# Substitutions in an antibody Fv against a Methanomassiliicoccales nucleotidyltransferase

The target is a nucleotidyltransferase from Methanomassiliicoccales.

Target sequence (residues carry no prefix): MNEYCQRIAFTMHRFGNDFDSFNKDYDYRSSVLFNLQQIGENAKLIRLWLSENSTYDWNPVCSFRDFIAHNYARVENKVIWKILIDDFPLMMNEVIRLKSL

Starting Fv (heavy chain H: and light chain L:, each numbered sequentially): VH: QVHLVQSGSELKKPGASVKVSCKASGYTRPNYVIKWVRQAPGQGLEWMGWIDTDTGQPAYAQGFTGRFVFSLDTSVDTAFLEISSLKTEDTGIYYCATAVRVKDKKKKTAVVALGVWGRGTLVTVSS VL: QSVLTQPPSASGTPGQSVNISCSGSSSYARGGTIYWYQQLPGTAPKLLIYRNNYRPSGVPDRFSGSKSDTSASLAISGLRSEDEADYYCATSTLLGTRMLFGGGTKLTVL

Folding the sequences together gives this model.
């Protein structure tokens, strides 16, 4: 999971930390969505371990992975951008903490 | 068996400050997050934000980025909500909440972010 | 900017069943997971349902949740007078860092 978080952070740095850059560039969006999907997939696989070692509620992350996998064309750019700015830094901090165990 | 014990009711005048406490017990590992929720009289639940008890880093919902401050005293496992320059519209019940591990009948374990709540602290701001 | 919409009130008689609806806007309701909370008069909210339809141990099985696309429902069968409370649906932002509450439904048991 940490590797995919780092790829998202690197992608945002490389392409631009602003919505206009995100909204204009299909490769930027595709990279972010793929890595978010991989984070959710890994969280589903280790759900029991997460329930024992994390106080983060991973249920929404797992649900979002299922949504991306089945509804890729219905994913709204503004919604994804908002979670990248508001939520992703907090999730990334928990992933970093879990790796250091 | 996490328990959140909140401080008692507060009566304040406009312009004053208040500091509400939330003491955690029974859950010290792994690192946990204290969430704050407001309920104005006769109103629904309103998300305020949270504080990470490991890093001390707070996050505030839109509308709570000014007069509201989350803080910690880790020596006594206590989180605080401080509200400065109190206004009458700040009157309400302030809850702290944290994550809990839950099991259903099928023994599936999950962490739920607002699984345990304190009883709430009534803050009344009246001239 | 209400993400989740609930009816302001619901009612039933003892022994009946009642459904409390929770409908949301597109991406959050569709991609998210639904929680339900019970708030008895003068008390803090209590978790009833997580992951759309899972009950924590200790919650009676007469409480059940369901979700379809952008709609969720809390069903309460065999209504009792002690079920008179406010009920909130909630979801999180899609990565789970912030909670978004419905407006609440006041259930009256007549």
């Amino acid at each position: 999971m940490n590797e995919y978080c780092q790829r998202i952070a690197f992608t945002m740095h490389r392409f631009g930390n602003d919505f206009d850059s995100f909204n204009k560039d299909y490769d930027y969006r595709s990279s972010v969505l793929f890595n978010l999907q991989q984070i959710g997939e890994n969280a589903k696989l280790i759900r029991l371990w997460l329930s024992e070692n994390s106080t983060y509620d991973w249920n929404p992350v797992c649900s979002f992975r299922d949504f991306i996998a089945h509804n890729y064309a219905r994913v709204e750019n503004k919604v994804i951008w908002k979670i990248l700015i508001d939520d992703f830094p907090l999730m990334m901090n928990e992933v970093i903490r879990l790796k250091s165990l | 068996q996490v328990h959140l014990v909140q401080s008692g009711s507060e009566l304040k005048k406009p312009g004053a400050s208040v500091k509400v406490s939330c003491k955690a017990s029974g859950y010290t590992r792994p690192n946990y997050v204290i969430k704050w929720v407001r309920q104005a009289p006769g109103q629904g639940l309103e998300w305020m934000g949270w504080i990470d008890t490991d890093t001390g880093q707070p996050a505030y919902a839109q509308g709570f980025t000014g007069r509201f401050v989350f803080s910690l005293d880790t020596s006594v496992d206590t989180a605080f909500l401080e509200i400065s320059s109190l206004k009458t519209e700040d009157t309400g019940i302030y809850y702290c909440a944290t994550a809990v591990r839950v099991k259903d009948k099928k023994k599936k374990t999950a962490v739920v972010a607002l699984g345990v709540w304190g009883r709430g602290t009534l803050v009344t701001v009246s001239s | 900017q209400s993400v989740l919409t609930q009816p302001p009130s619901a009612s039933g008689t003892p022994g009946q069943s009642v459904n409390i609806s929770c409908s949301g806007s597109s991406s959050y309701a569709r991609g998210g997971t639904i929680y339900w909370y019970q708030q008895l008069p003068g008390t803090a909210p209590k978790l009833l349902i997580y992951r759309n339809n899972y009950r924590p141990s200790g919650v009676p099985d007469r409480f059940s949740g369901s979700k379809s696309d952008t709609s969720a429902s809390l069903a309460i069968s065999g209504l009792r007078s002690e079920d008179e409370a406010d009920y909130y649906c909630a979801t999180s932002t899609l990565l789970g860092t912030r909670m978004l509450f419905g407006g609440g439904t006041k259930l009256t048991v007549l």

All structures and outcomes here are computed predictions, untested by experiment.

## Design 1: H:P30→T/H:V112→I/L:T93→S/L:L94→S

Once these substitutions are introduced, the predicted interaction with the target weakens. Beforehand, L:T93 hydrogen-bonds to D87 and L:L94 rests against F64 and I83, while the heavy-chain pair makes little contact. Serine at L:94 may leave that hydrophobic patch uncovered, but the variant cannot be placed reliably. The starting design stays.

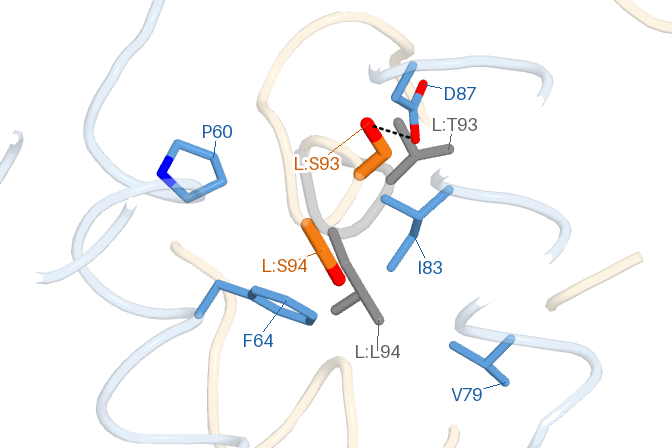
L:L94→S and L:T93→S near F64, I83 and D87, with old side chains gray, new ones orange and target residues blue. In every panel, a dashed line is a polar contact in that particular model; the text goes by what most predictions agree on, which may be fewer bonds.

## Design 2: H:R101→K/L:S92→D/L:L94→Y

When these enter the starting design, predicted binding is weakened, so they are dropped. H:R101 originally hydrogen-bonds to the backbone of S51 and E52, L:S92 lies against P60, and L:L94 covers F64 and I83. Lysine may not reproduce arginine's spread of hydrogen-bond donors, though no dependable pose confirms this.

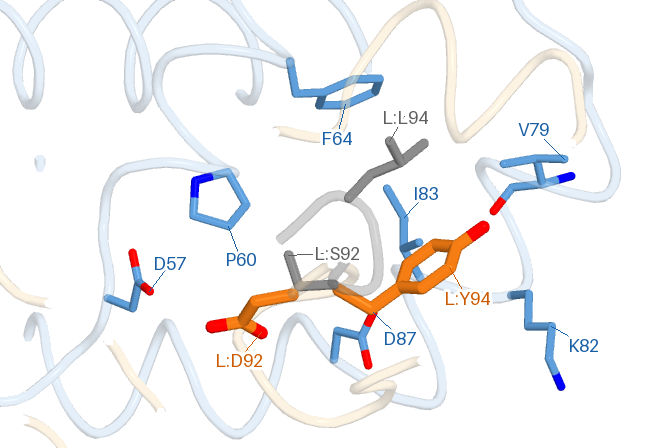
L:L94→Y and L:S92→D, overlaid on the earlier pose, near D57, P60, F64 and I83.

## Design 3: H:R101→G/H:A110→G/L:G96→R

Adding these to the binder should make binding weaker. Glycine removes the H:R101 side chain that holds S51 and E52, and arginine may crowd the spot where L:G96 grazes Y56, D57 and P60. The new contacts are uncertain, and the set is discarded.

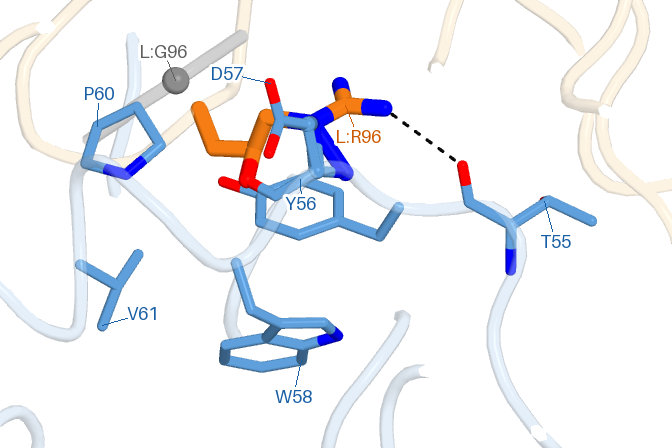
L:G96→R beside Y56, D57 and P60.

## Design 4: H:V33→L/H:W50→L/L:T93→N/L:T97→Y

Change: these four substitutions. Predicted effect on the binder's hold: looser. In the starting design, H:W50 and L:T97 both lean on L90, and both threonines hydrogen-bond to D87. Shrinking the tryptophan while enlarging L:97 could spoil that fit, but without a trustworthy pose the cause remains open. None is kept.

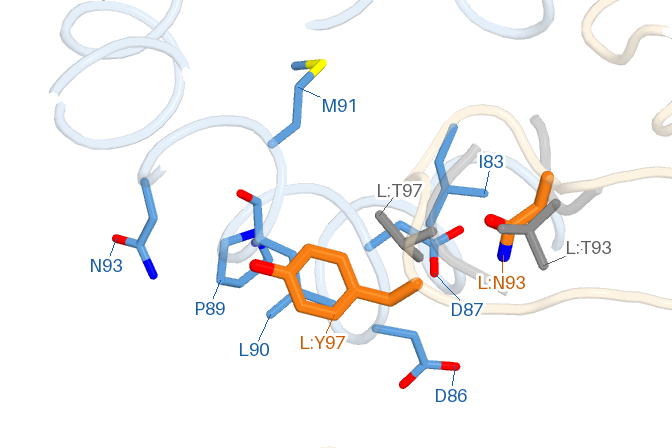
L:T97→Y and L:T93→N, overlaid on the earlier pose, near D86, D87 and L90.

## Design 5: H:V111→N/L:R30→Q/L:S92→Y/L:G96→R

Predicted affinity following these substitutions decreases relative to the starting design, which is retained. H:V111 originally sits against S51 and T55, and L:R30 against F67 and R74. Two large side chains replacing small ones beside P60 may be hard to accommodate, although the variant's placement is unresolved.

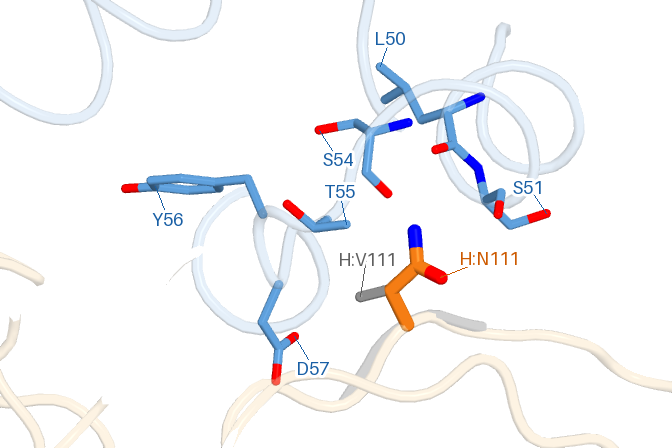
H:V111→N, overlaid on the earlier pose, near S51, T55 and D57.

## Design 6: H:V33→Y

Once H:V33→Y is introduced, the modelled interaction strengthens greatly. Valine at this CDR-H1 position makes no consistent contact. Tyrosine reaches T55, Y56 and E94 and hydrogen-bonds to E94. Nearby, H:N31 gives up its contact with R97, while it and the H:Y32 backbone gain hydrogen bonds to T55.

The ring probably fills space that valine cannot span, with a hydroxyl suited to the carboxylate beyond. This becomes the best design so far.

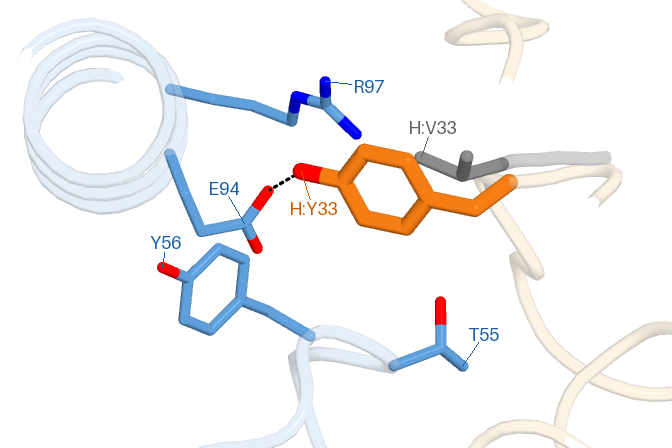
H:V33→Y among T55, Y56, E94 and R97.

## Design 7: L:S92→M/L:L94→D/L:L95→Y

When these enter the best design so far, predicted binding is severely weakened. L:S92 had hydrogen-bonded to D57, L:L94 had covered F64 and I83, and L:L95 had nestled among L36, I83, D87, F88 and M91. Methionine lacks serine's hydroxyl, and tyrosine may be too bulky for the largely hydrophobic L:95 site. No reliable pose emerges to test either idea, and the set is dropped.

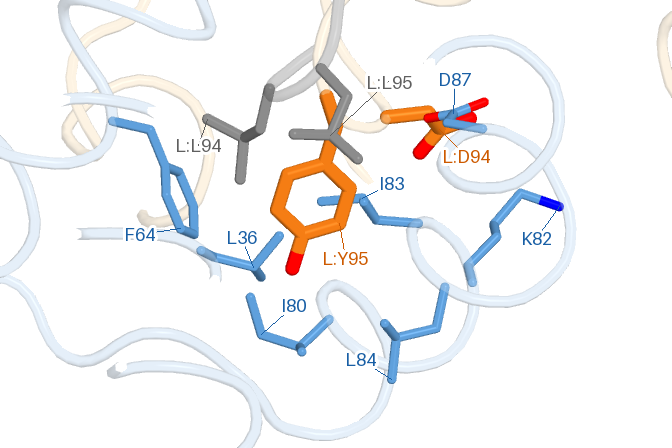
L:L95→Y and L:L94→D, overlaid on the earlier pose, near L36, F64, I83 and D87.

## Design 8: H:D52→R/H:A113→P/L:G31→Y

Adding these should make binding tighter. L:G31 only brushes the target, whereas tyrosine lies against D66, F67 and H70 and hydrogen-bonds to H70. L:S27 and L:L94 also gain contact with F67. H:P113 keeps alanine's contact with D57.

H:R52 hydrogen-bonds to the N93 backbone, but brings positive charge near R97, which loses its salt bridges to H:D52 and H:D54. The new aromatic packing plausibly outweighs that cost, though no substitution is tested alone. All three are carried forward.

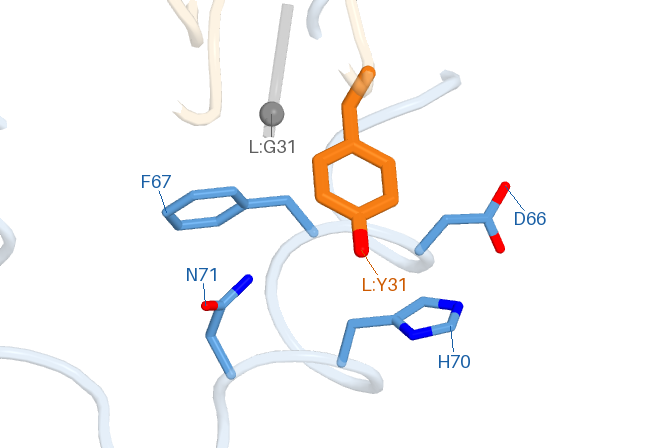
L:G31→Y beside D66, F67, H70 and N71.

## Design 9: H:A110→V/L:T33→D/L:T93→N

Change: these three substitutions. Expected effect on the hold: tighter. The substituted residues' contacts do not explain it: H:110 still has no stable partner, L:33 loses its hydrogen bond to N59, and L:N93 merely skims P60 and D87. Elsewhere, H:V111 gains a backbone hydrogen bond to N59 and L:L95 gains contact with M91, so the benefit may be indirect. All three are kept.

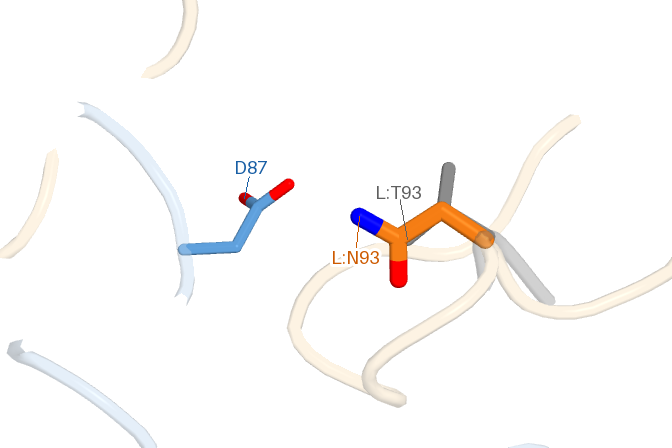
L:T93→N next to D87.

## Design 10: L:L94→E

Computed affinity following L:L94→E decreases sharply against the best design so far. Leucine lies against F64, F67 and I83. Glutamate instead sits near the like-charged D66, with a backbone hydrogen bond to R47. Heavy-chain contacts with S51, T55 and N59 also disappear. In this sequence context, a charge at the hydrophobic patch appears to push the binder into a different pose. Leucine stays.

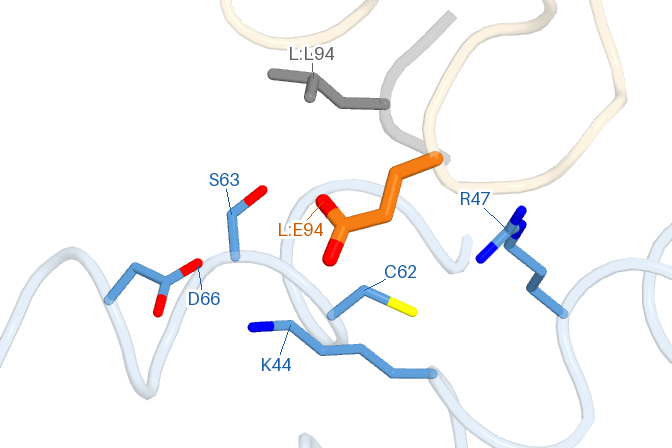
L:L94→E near R47, S63 and D66, with the old binder overlaid on the new pose.

## Design 11: H:Y33→E/L:L95→F/L:G96→T

Once these are introduced, the predicted interaction weakens greatly. Glutamate removes the H:Y33 ring from T55 and Y56 and could repel E94. Phenylalanine may overfill the L:95 site by I83, F88 and M91, while threonine adds bulk near Y56 and P60. The complex is too uncertain to separate these explanations, and none of the substitutions is kept.

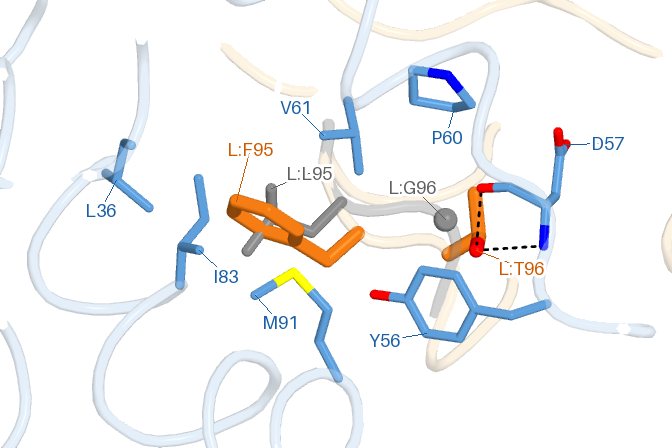
L:L95→F and L:G96→T near Y56, P60, I83 and M91.

## Design 12: H:T109→L

When H:T109→L enters the best design so far, predicted binding is left essentially unchanged. Both residues touch S51 and bond to it through their backbone. Leucine trades a hydrogen bond to E52 for packing against it, apparently an even exchange. Threonine stays.

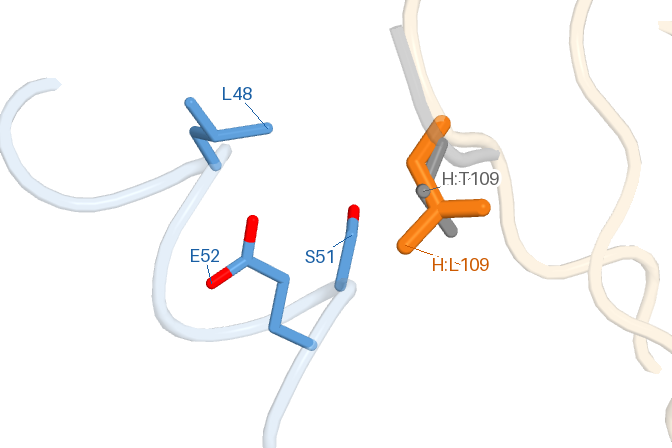
H:T109→L beside L48, S51 and E52.

## Design 13: H:K106→D

Adding H:K106→D should make little difference to binding. Neither residue at this CDR-H3 position engages the target consistently, which probably explains why reversing the charge is tolerated. The substitution is not adopted.

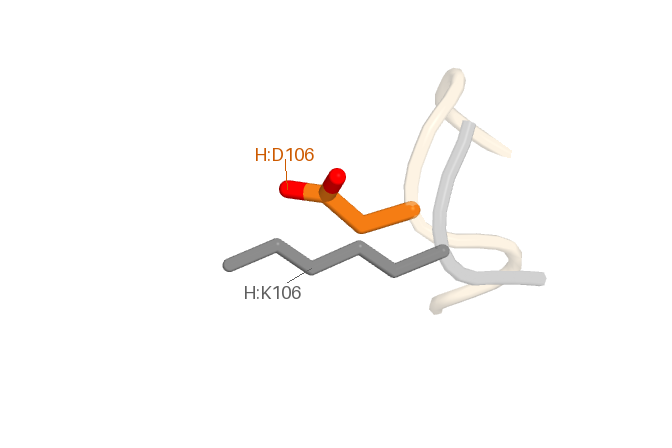
H:K106→D, with no target residue close enough to draw.

## Design 14: H:K108→E/H:T109→L/L:G32→I/L:L94→E

Change: these four substitutions. Predicted effect on the hold: tighter. H:K108 only grazes L48, whereas glutamate rests against it and forms a salt bridge with R47. H:L109 behaves as in design 12, and L:I32 finds no steady partner. L:Y28 gains contacts with F64 and F67, and L:D33 hydrogen-bonds to N59. Losses include the H:V111 bond to N59 and L:Y31 packing against H70.

Unlike in design 10, L:E94 stays against F64 and I83, despite the nearby negative charge of D87. The new salt bridge and CDR-L1 contacts may hold the pose well enough to tolerate it, but no single substitution can be credited. All four are carried forward.

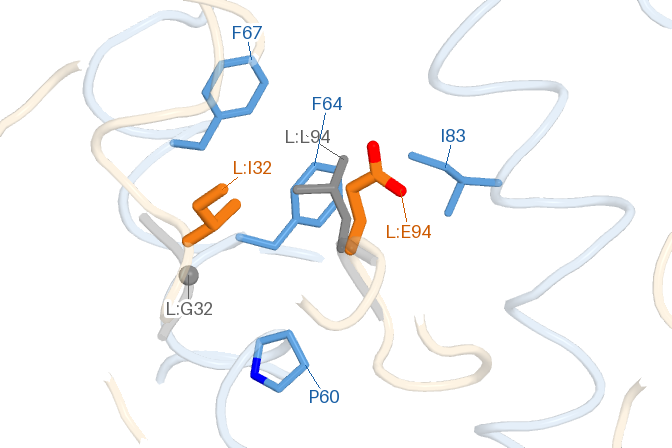
L:L94→E and L:G32→I with P60, F64, F67 and I83.

## Design 15: L:E94→P

Predicted affinity following L:E94→P is roughly maintained relative to the best design so far. Proline preserves the contacts with F64 and I83, removes the charge near D87 and gains a backbone-to-backbone hydrogen bond with V61. Glutamate therefore seems unnecessary here, but with no clear gain from proline it stays.

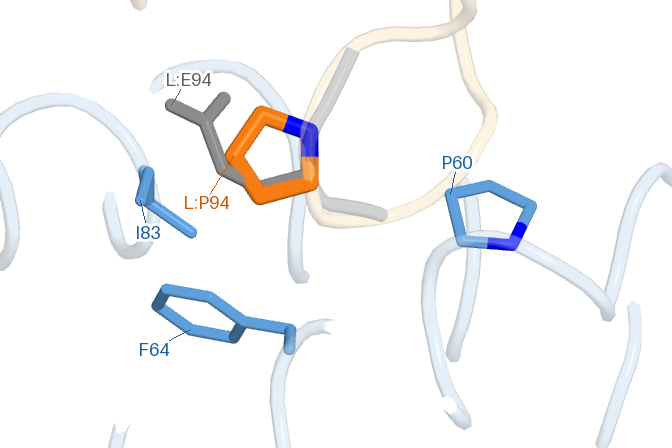
L:E94→P near P60, F64 and I83.

## The resulting Fv

Design 14 is the overall best, with predicted binding far stronger than at the start. It combines the substitutions of designs 6, 8, 9 and 14.

Final sequence: VH: QVHLVQSGSELKKPGASVKVSCKASGYTRPNYYIKWVRQAPGQGLEWMGWIRTDTGQPAYAQGFTGRFVFSLDTSVDTAFLEISSLKTEDTGIYYCATAVRVKDKKKELVVVPLGVWGRGTLVTVSS VL: QSVLTQPPSASGTPGQSVNISCSGSSSYARYIDIYWYQQLPGTAPKLLIYRNNYRPSGVPDRFSGSKSDTSASLAISGLRSEDEADYYCATSNELGTRMLFGGGTKLTVL

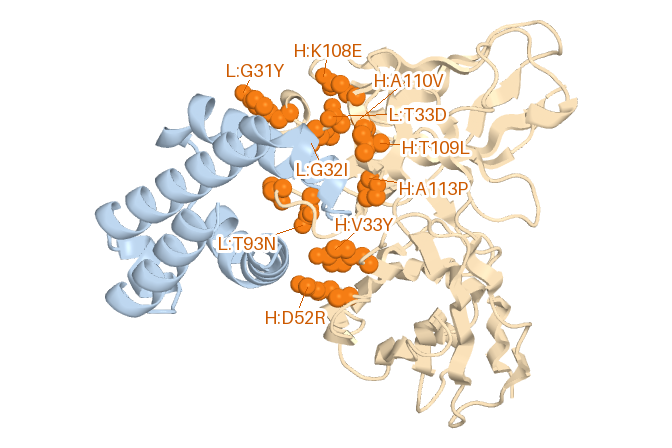
The final complex, with the target pale blue, the binder pale orange and side chains that differ from the start as orange spheres.

## What this target wants from a binder

The predictions most clearly favor tyrosine at H:33, covering T55 and Y56 and hydrogen-bonding to E94. With support only from combined substitutions, they also favor tyrosine at L:31 against D66 and F67, and an acidic H:108 opposite R47.

The modelled interface further rests on arginine at H:101 for the S51 and E52 backbone, tryptophan at H:50 over L90, and leucine at L:95 among I83, F88 and M91. Polar L:N93 and L:T97 and positive L:R98 surround D87. At L:94, staying against F64 and I83 seems to matter more than residue identity, while H:106 and H:109 tolerate the alternatives tried.

The predictions argue against introducing glutamate alone at L:94. More tentatively, since these substitutions come only in groups, they disfavor replacing H:R101, an acid at H:33, aromatics at L:95, and larger residues at L:92 or L:96 beside P60.